# An antibody Fv against an RNA polymerase alpha C-terminal domain

The target is a Chitinophagaceae protein containing an RNA polymerase alpha subunit C-terminal domain. The site is largely helical, with an acid-rich face from Glu95 onward and a neighbouring patch running from a helix into a loop.

Target sequence: MDRYAPDIIHIQRSIAHFDLKKCQALAGWLAGHIQAMEIDKQLYKVSIEQLNLSTRALHVLRYNDIITIGQLLKKAVNWDDIKVLKGAGEKVLNEIKQKVDELRQTQ

Starting Fv: VH: QVQLLESGAVLARPGTSVKISCKASGFTYTNFAIHWVKQRPGQGLEWIGGNLGSFGQIMYDPKFQGRVTITADTSTSTVFMELSSLRSEDTAVYYCAREFIRRLKYWGQGTLVTVSS VL: DIQMTQSPSSLSASVGDRVTITCKASQDIGIFLSWYQQKPEKAPKSLIYYTNRLADGVPSRFSGSGSGTDYTLTISSLQPEDFATYYCLQGYGFPFTFGGGTKVEIK

The predicted pose of the binder on its target:
Amino acid sequence: MDRYAPDIIHIQRSIAHFDLKKCQALAGWLAGHIQAMEIDKQLYKVSIEQLNLSTRALHVLRYNDIITIGQLLKKAVNWDDIKVLKGAGEKVLNEIKQKVDELRQTQ
Amino acid sequence: QVQLLESGAVLARPGTSVKISCKASGFTYTNFAIHWVKQRPGQGLEWIGGNLGSFGQIMYDPKFQGRVTITADTSTSTVFMELSSLRSEDTAVYYCAREFIRRLKYWGQGTLVTVSS
Amino acid sequence: DIQMTQSPSSLSASVGDRVTITCKASQDIGIFLSWYQQKPEKAPKSLIYYTNRLADGVPSRFSGSGSGTDYTLTISSLQPEDFATYYCLQGYGFPFTFGGGTKVEIK
């Protein structure tokens, strides 16, 4: 017998009495949610070269083994990890912070 | 609120130059890219070039290379586009637009440049 | 340069109709396809970015789809205010390039 995760079972129970119109609305929302998640995966593989960063900022990121948007966003989960990047001065850090903020607005 | 305000309409003679401006307001110009888009009367949109933010490269469509110069004044949050050696086909509306990671999110109102003898 | 072929160049439709506009890129542009609406004597307005994300304030009747080289803008139920010209833009590579536009006329 296949088993569902407990949170999926709870959702199934909660929607069991939905009429067709509600089911169609939920399916539409879920399809859109899945598409957004898949686009985020594709965006994360994109080179940092697509971010229009200054030559200096790009060099700092590469020097610290950050070459994709996904790697940058992972490093930026804790801003203290960005502050300690080797070769980053205040101007470069501000530029990187602005790009991270722009990236977060797209998600 | 972010706004892009372009300079006023220009009437120019062939062979001269025009310099138009795009002033950003609602934030300090530091790390954003401003692109320029041309639209001839009754025609589609054509990308000219852009300042790629934060003292990044300035890029031009090859069709405009050599006649267009894009500059910026960060103290006034203003980007300029200068088009030289004007021809009649340069009669168009010129839009500035702010790039927000590979898309043009905010647009100026457009500047009409009319080139006539 | 990446060529963007947009079709149709114009169309007429009735209020309530489903409208589909396509753009084909000459190479893979990934997610970096955006759609713009332009009404007469107005600046273009962002509709959709990263293939299928609605810009702020855009009604849900607008949707985008596609990948690789083939991209579609759909208006599920055309409204009178949707009379406009629509453009796709690839932002994958420089120079950025627009499709030729699609003029949508309401019958």
């Amino acid at each position: 017998m296949d088993r569902y995760a407990p949170d999926i079972i709870h959702i199934q129970r909660s929607i069991a009495h939905f009429d067709l119109k509600k089911c169609q609305a939920l399916a539409g929302w879920l399809a859109g949610h899945i598409q957004a998640m898949e686009i985020d995966k594709q965006l994360y593989k994109v080179s940092i070269e697509q971010l229009n960063l200054s030559t200096r900022a790009l060099h700092v990121l590469r020097y610290n083994d950050i070459i994709t948007i996904g790697q940058l966003l992972k490093k930026a989960v804790n801003w203290d990890d960005i502050k300690v990047l080797k070769g980053a001065g205040e101007k470069v850090l501000n530029e990187i912070k602005q790009k991270v903020d722009e990236l977060r607005q797209t998600q | 609120q972010v706004q892009l305000l372009e300079s006023g309409a220009v009437l120019a003679r062939p062979g001269t130059s025009v310099k138009i401006s795009c002033k950003a307001s609602g934030f300090t110009y530091t790390n954003f890219a401003i692109h320029w888009v041309k639209q001839r009367p009754g025609q589609g949109l054509e990308w000219i070039g852009g300042n790629l933010g934060s003292f990044g490269q300035i890029m031009y469509d090859p069709k405009f290379q050599g006649r267009v110069t894009i500059t910026a004044d960060t103290s006034t949050s203003t980007v300029f586009m200068e088009l030289s050696s004007l021809r009649s086909e340069d009669t168009a509306v010129y839009y500035c637009a702010r790039e927000f990671i590979r898309r043009l999110k905010y647009w100026g109102q457009g500047t009409l440049v009319t080139v006539s003898s | 340069d990446i060529q963007m072929t947009q079709s149709p160049s114009s169309l007429s439709a009735s209020v309530g109709d489903r409208v589909t506009i396509t753009c084909k890129a000459s190479q893979d542009i990934g997610i970096f396809l955006s759609w713009y609406q332009q009404k007469p004597e107005k600046a273009p307005k962002s509709l959709i970015y990263y293939t299928n994300r609605l810009a702020d304030g855009v009604p849900s009747r607008f949707s985008g789809s596609g990948s690789g080289t083939d991209y579609t803008l759909t208006i599920s139920s055309l409204q009178p205010e949707d009379f406009a010209t629509y453009y796709c833009l690839q932002g994958y590579g420089f120079p950025f390039t627009f499709g030729g536009g699609t003029k949508v006329e309401i019958k």

Numbering is sequential along each chain. Nothing here is measured: structures and binding effects alike are computational predictions. Each mutant is compared with the parent, the best design up to that point.

## The edges of the site

It is VH R102N/VL R53Y whose consequences come first: predicted binding worsens. In the parent, VH Arg102 hydrogen-bonds to the side chain and backbone of target Gln50, while VL Arg53 pairs with target Asp40 and bonds to the Thr106 backbone. The mutant has no reliable pose. Lost reach and charge are plausible causes, but the mutations cannot be separated.

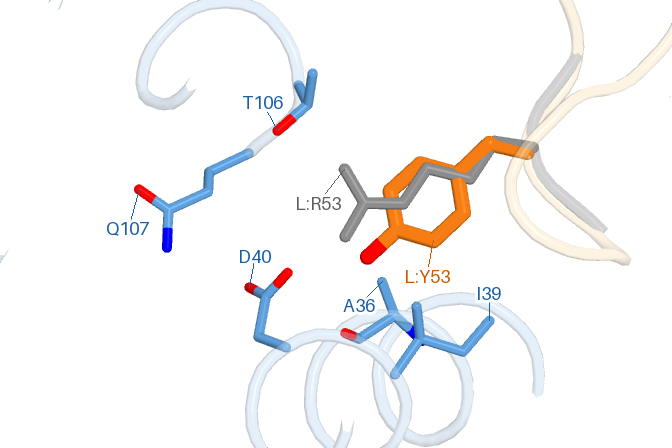
VL R53Y, laid onto the parent's pose near target Asp40 and Thr106, with the old side chain gray, the new one orange and target residues blue. Each close-up shows one of several predicted models, with close polar atoms joined by dashes; a bond that most other predictions lack is treated as absent in the text.

With VH F55E, the modelled hold on the target tightens. Phe55 makes no lasting contact, whereas glutamate lies against target Ser54 and hydrogen-bonds to the Thr55 backbone. A carboxylate probably suits the exposed amides where this helix begins. Elsewhere, VH Tyr29 and Ser54 gain bonds to target Asp101 and Glu95, respectively, and VH Asn31 loses one to Gln98. This mutant becomes the parent.

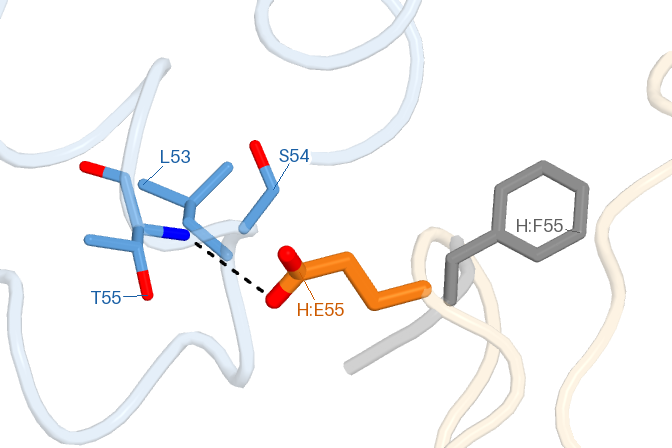
VH F55E beside target Leu53, Ser54 and Thr55.

## The C-terminal helix and adjoining loop

The binder with VH Y29T/K105Q is predicted to underperform the parent badly. VH Tyr29 covers target Gln98, Asp101 and Gln107 and bonds to Asp101, while VH Lys105 only grazes the target. No dependable pose emerges. Threonine probably lacks tyrosine's reach, though either mutation could contribute.

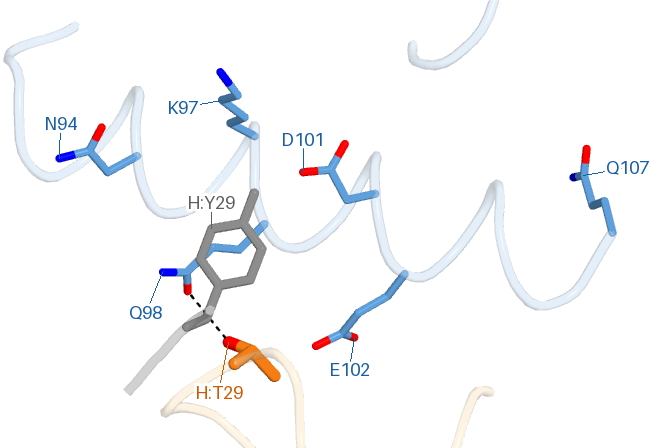
VH Y29T near target Gln98, Asp101 and Gln107.

Our model estimates that VH I101R/VL N52T sharply diminishes binding. VH Ile101 nestles against target Leu51, Glu102 and Leu103, and VL Asn52 against Gln35 and Ile39. The mutant cannot be placed with confidence. A charge between leucines is likely costly, but is not tested alone.

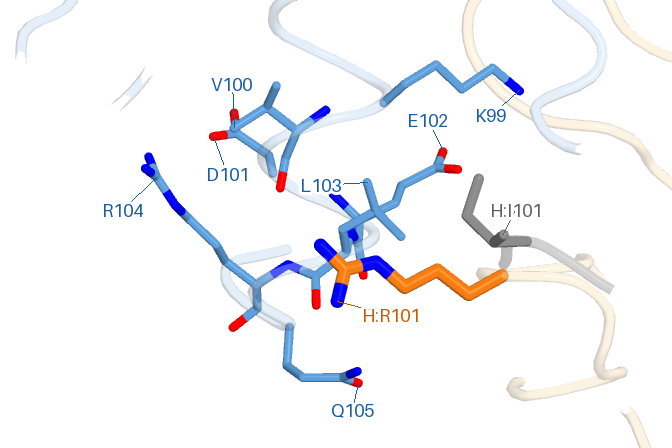
VH I101R, laid onto the parent's pose near target Lys99, Glu102 and Leu103.

Consider VH I101Q. Relative to the parent, predicted affinity is greatly lowered. Replacing this isoleucine is enough to leave the pose uncertain. The leucine-lined patch apparently wants a hydrocarbon side chain, and even a neutral amide serves poorly.

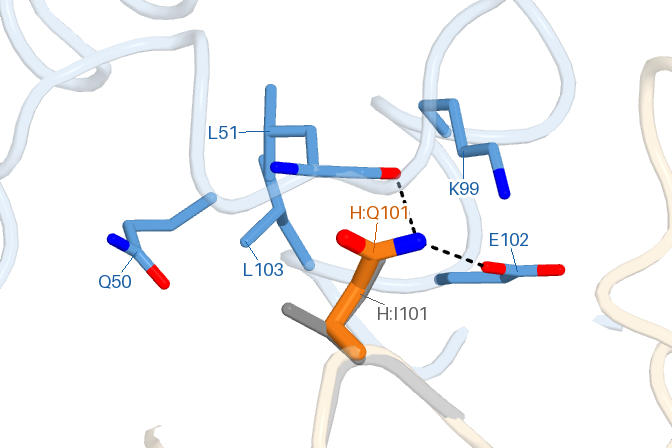
VH I101Q near target Leu51, Glu102 and Leu103.

Computed affinity after VH F32M/VL F94Y stands above that of the parent. VH Phe32 only brushes target Gln98, and methionine makes no stable contact. At VL position 94, a glancing touch on target Asn52 becomes a hydrogen bond, and VL Tyr50 also settles against target Leu43. The added hydroxyl is an appealing explanation, although neither mutation is isolated. Both are carried forward.

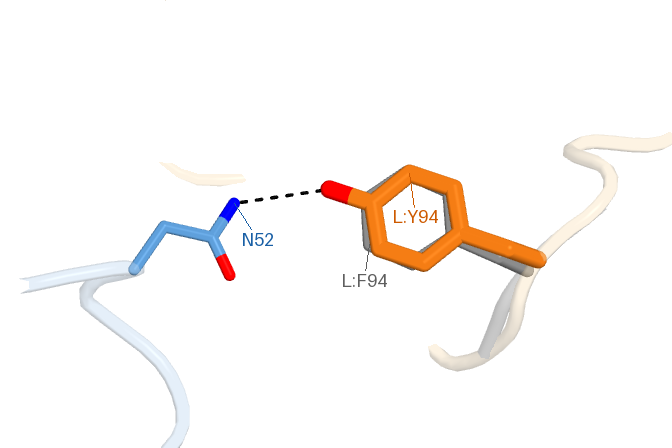
VL F94Y beside target Asn52.

For VH R102L/VL Y50F, the predicted consequence is much worse binding. Leucine cannot reproduce the bonds from VH Arg102 to target Gln50, while phenylalanine keeps the ring that meets target Leu43 but drops its hydroxyl. The pose is unresolved, and the blame cannot be divided.

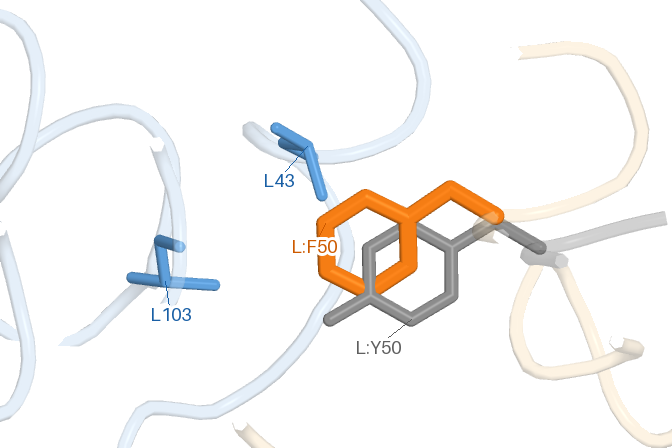
VL Y50F near target Leu43 and Leu103.

With VH R98Q, the computed hold loosens greatly. The salt bridge from Arg98 to target Glu102 disappears, and glutamine finds no regular partner. VH Tyr29, Asn31 and Ile101 also lose contacts along that helix, suggesting that the charge pair steadies its surroundings.

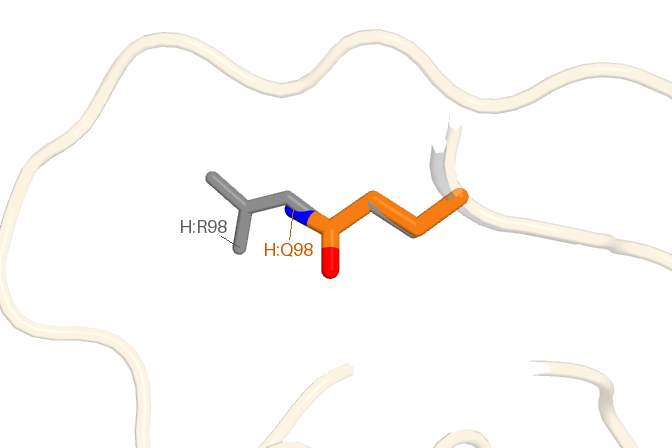
VH R98Q, with the old binder laid onto the new pose and no target residue close enough to draw.

The binder with VH I101G/VL Y94T is expected to fall far short of the parent. Glycine removes the side chain that meets the target's leucines, and threonine is probably too short to replace tyrosine's bond to target Asn52. No trustworthy pose remains, and either loss could matter.

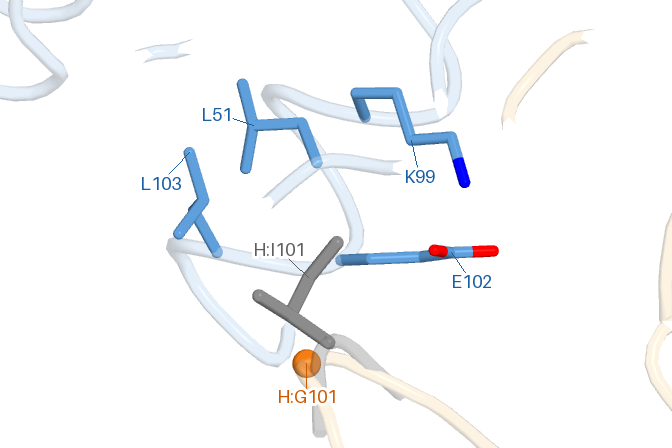
VH I101G, laid onto the parent's pose near target Leu51, Glu102 and Leu103.

Our model estimates that VH G53N/E55Y severely diminishes binding. Unlike glycine, VH Asn53 bonds to the backbone of target Asn52. Tyr55, however, gives up glutamate's bonds to target Thr55 and leans on Glu95. The pose shifts: VH Tyr29 leaves target Asp101, and VH Asn31 trades Gln98 for Glu102. The new contacts seem not to repay this disturbance.

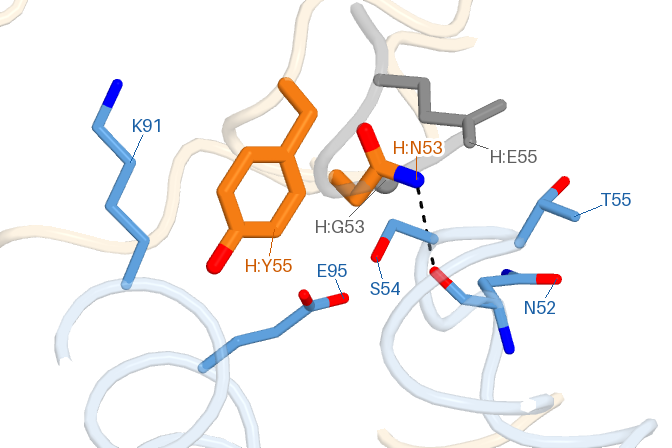
VH G53N/E55Y among target Asn52, Ser54, Thr55 and Glu95.

## CDR-L2 and the heavy-chain contacts across the site

Consider VL R53T. Predicted affinity drops far below the parent's. Threonine has neither the length nor the charge for arginine's salt bridge to target Asp40, and the model finds no convincing pose. This charge pair appears to anchor the light chain.

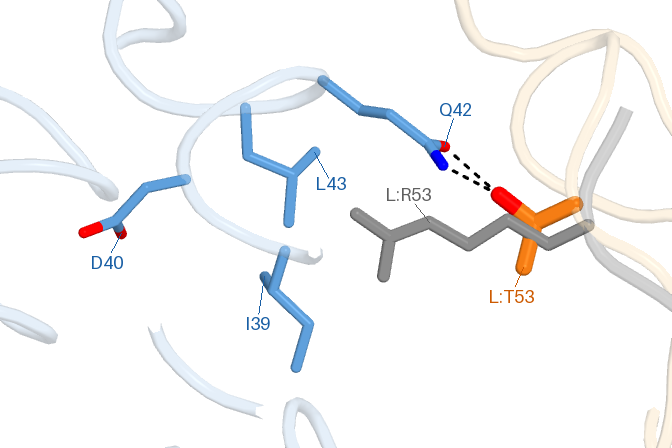
VL R53T near target Ile39 and Asp40.

Modelled affinity after VH Y29L stands below that of the parent. Tyrosine rests on target Lys97, Gln98 and Asp101 and bonds to Asp101, while leucine keeps no persistent contact. This polar surface seems to favor a long ring tipped with a hydroxyl.

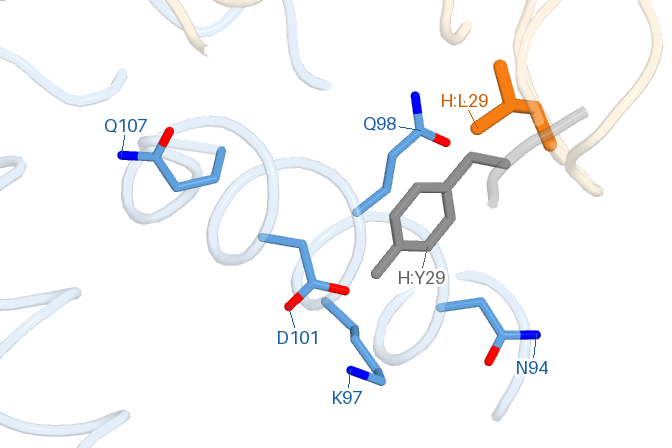
VH Y29L near target Lys97, Gln98 and Asp101.

Next it is VL N52I whose consequences are reported: predicted binding roughly holds. Asparagine contacts target Ile39, and isoleucine extends this to Gln35 and Ala36. Elsewhere, VL Tyr49 and Tyr50 gain packing on target Thr106 as contacts with Gln105 fade. Broader packing brings no evident net benefit, and the parent stays.

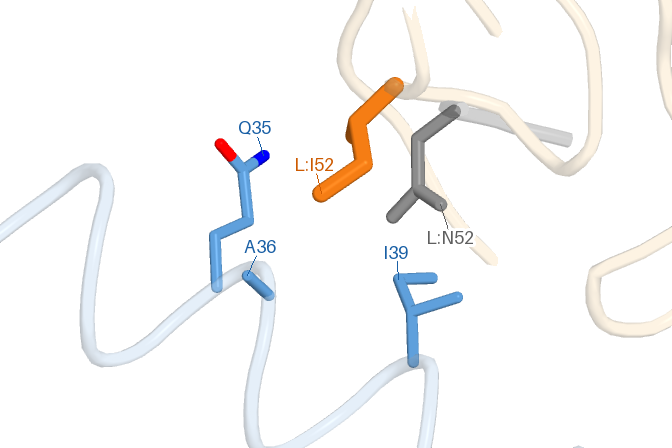
VL N52I beside target Gln35, Ala36 and Ile39.

With VH Y29L/R98M, the predicted hold loosens drastically. Leucine now touches target Gln98 but cannot bond to Asp101, and uncharged methionine abandons the salt bridge to Glu102. The drop exceeds that of Y29L alone, again implicating the arginine.

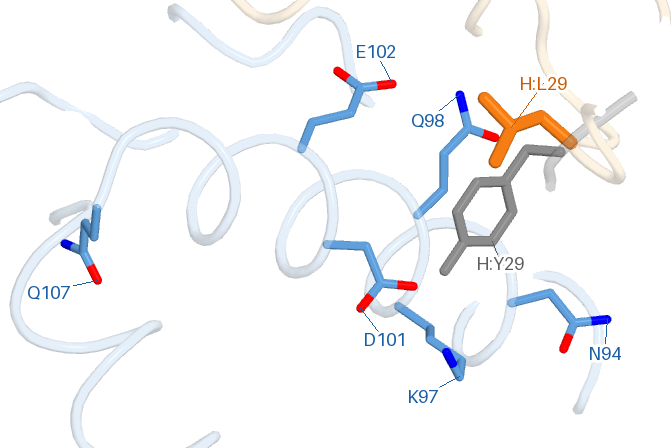
VH Y29L near target Gln98, Asp101 and Glu102.

The binder with VH F100K is predicted to trail the parent by a wide margin. Phenylalanine lies against target Glu102 and Gln107, whereas lysine yields no settled pose. Despite the nearby acids, a broad ring apparently serves better here than a flexible positive charge.

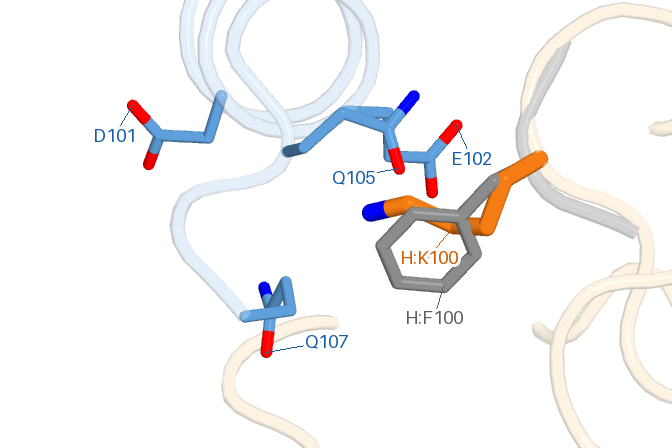
VH F100K, laid onto the parent's pose near target Asp101, Glu102 and Gln107.

Our model estimates that VL N52G boosts binding. Asparagine's packing on target Ile39 gives way to faint contact with Gln35 and Ile39, so contacts do not explain the gain. Glycine may let the loop adopt a more comfortable backbone shape. This mutant becomes the parent.

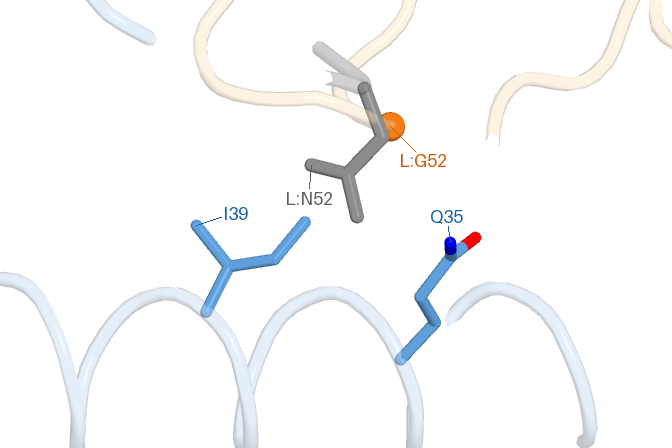
VL N52G beside target Gln35 and Ile39.

Consider VL Y49L, in the framework. Computed affinity is steeply lowered. Tyrosine lies against target Thr106 and bonds to its backbone, while leucine maintains neither contact. The Fv shifts, bringing VL Tyr50 and Arg53 onto target Ile39 and Ala36 but separating VH Tyr29 from Asp101. Tyr49 therefore seems to help position the whole binder.

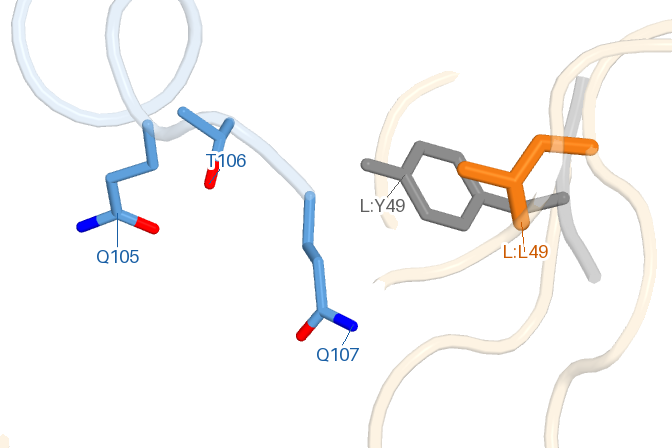
VL Y49L near target Gln105, Thr106 and Gln107.

## What the target wants

The best design carries VH F32M/F55E and VL N52G/F94Y, and is predicted to bind far better than the starting Fv, with a confidently modelled interface.

Final Fv: VH: QVQLLESGAVLARPGTSVKISCKASGFTYTNMAIHWVKQRPGQGLEWIGGNLGSEGQIMYDPKFQGRVTITADTSTSTVFMELSSLRSEDTAVYYCAREFIRRLKYWGQGTLVTVSS VL: DIQMTQSPSSLSASVGDRVTITCKASQDIGIFLSWYQQKPEKAPKSLIYYTGRLADGVPSRFSGSGSGTDYTLTISSLQPEDFATYYCLQGYGYPFTFGGGTKVEIK

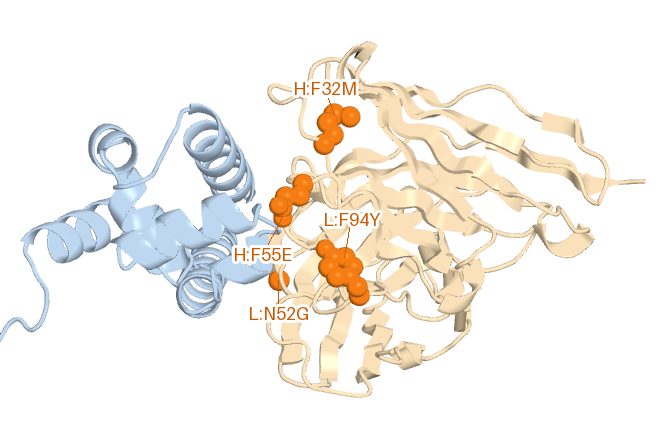
The final complex, with the target pale blue, the binder pale orange and side chains that differ from the start as orange spheres.

The predictions favor arginines at VH 98 and VL 53, paired with target Glu102 and Asp40. They favor hydrophobic VH Ile101 against target Leu51 and Leu103, and aromatic VH Phe100 over Glu102. At the polar margins, VH Tyr29 and VL Tyr49 bond to target Asp101 and Thr106, VH Glu55 meets the Thr55 backbone, and VL 52 does best as glycine. VH Arg102 at target Gln50 and VL Tyr94 at target Asn52 also look worth keeping, though both are tested only in double mutants.

The predictions argue against neutralizing the salt bridges, putting polar side chains on the leucine patch, or replacing the contacting rings with leucine or lysine. Extra contacts alone are no guarantee of better predicted binding.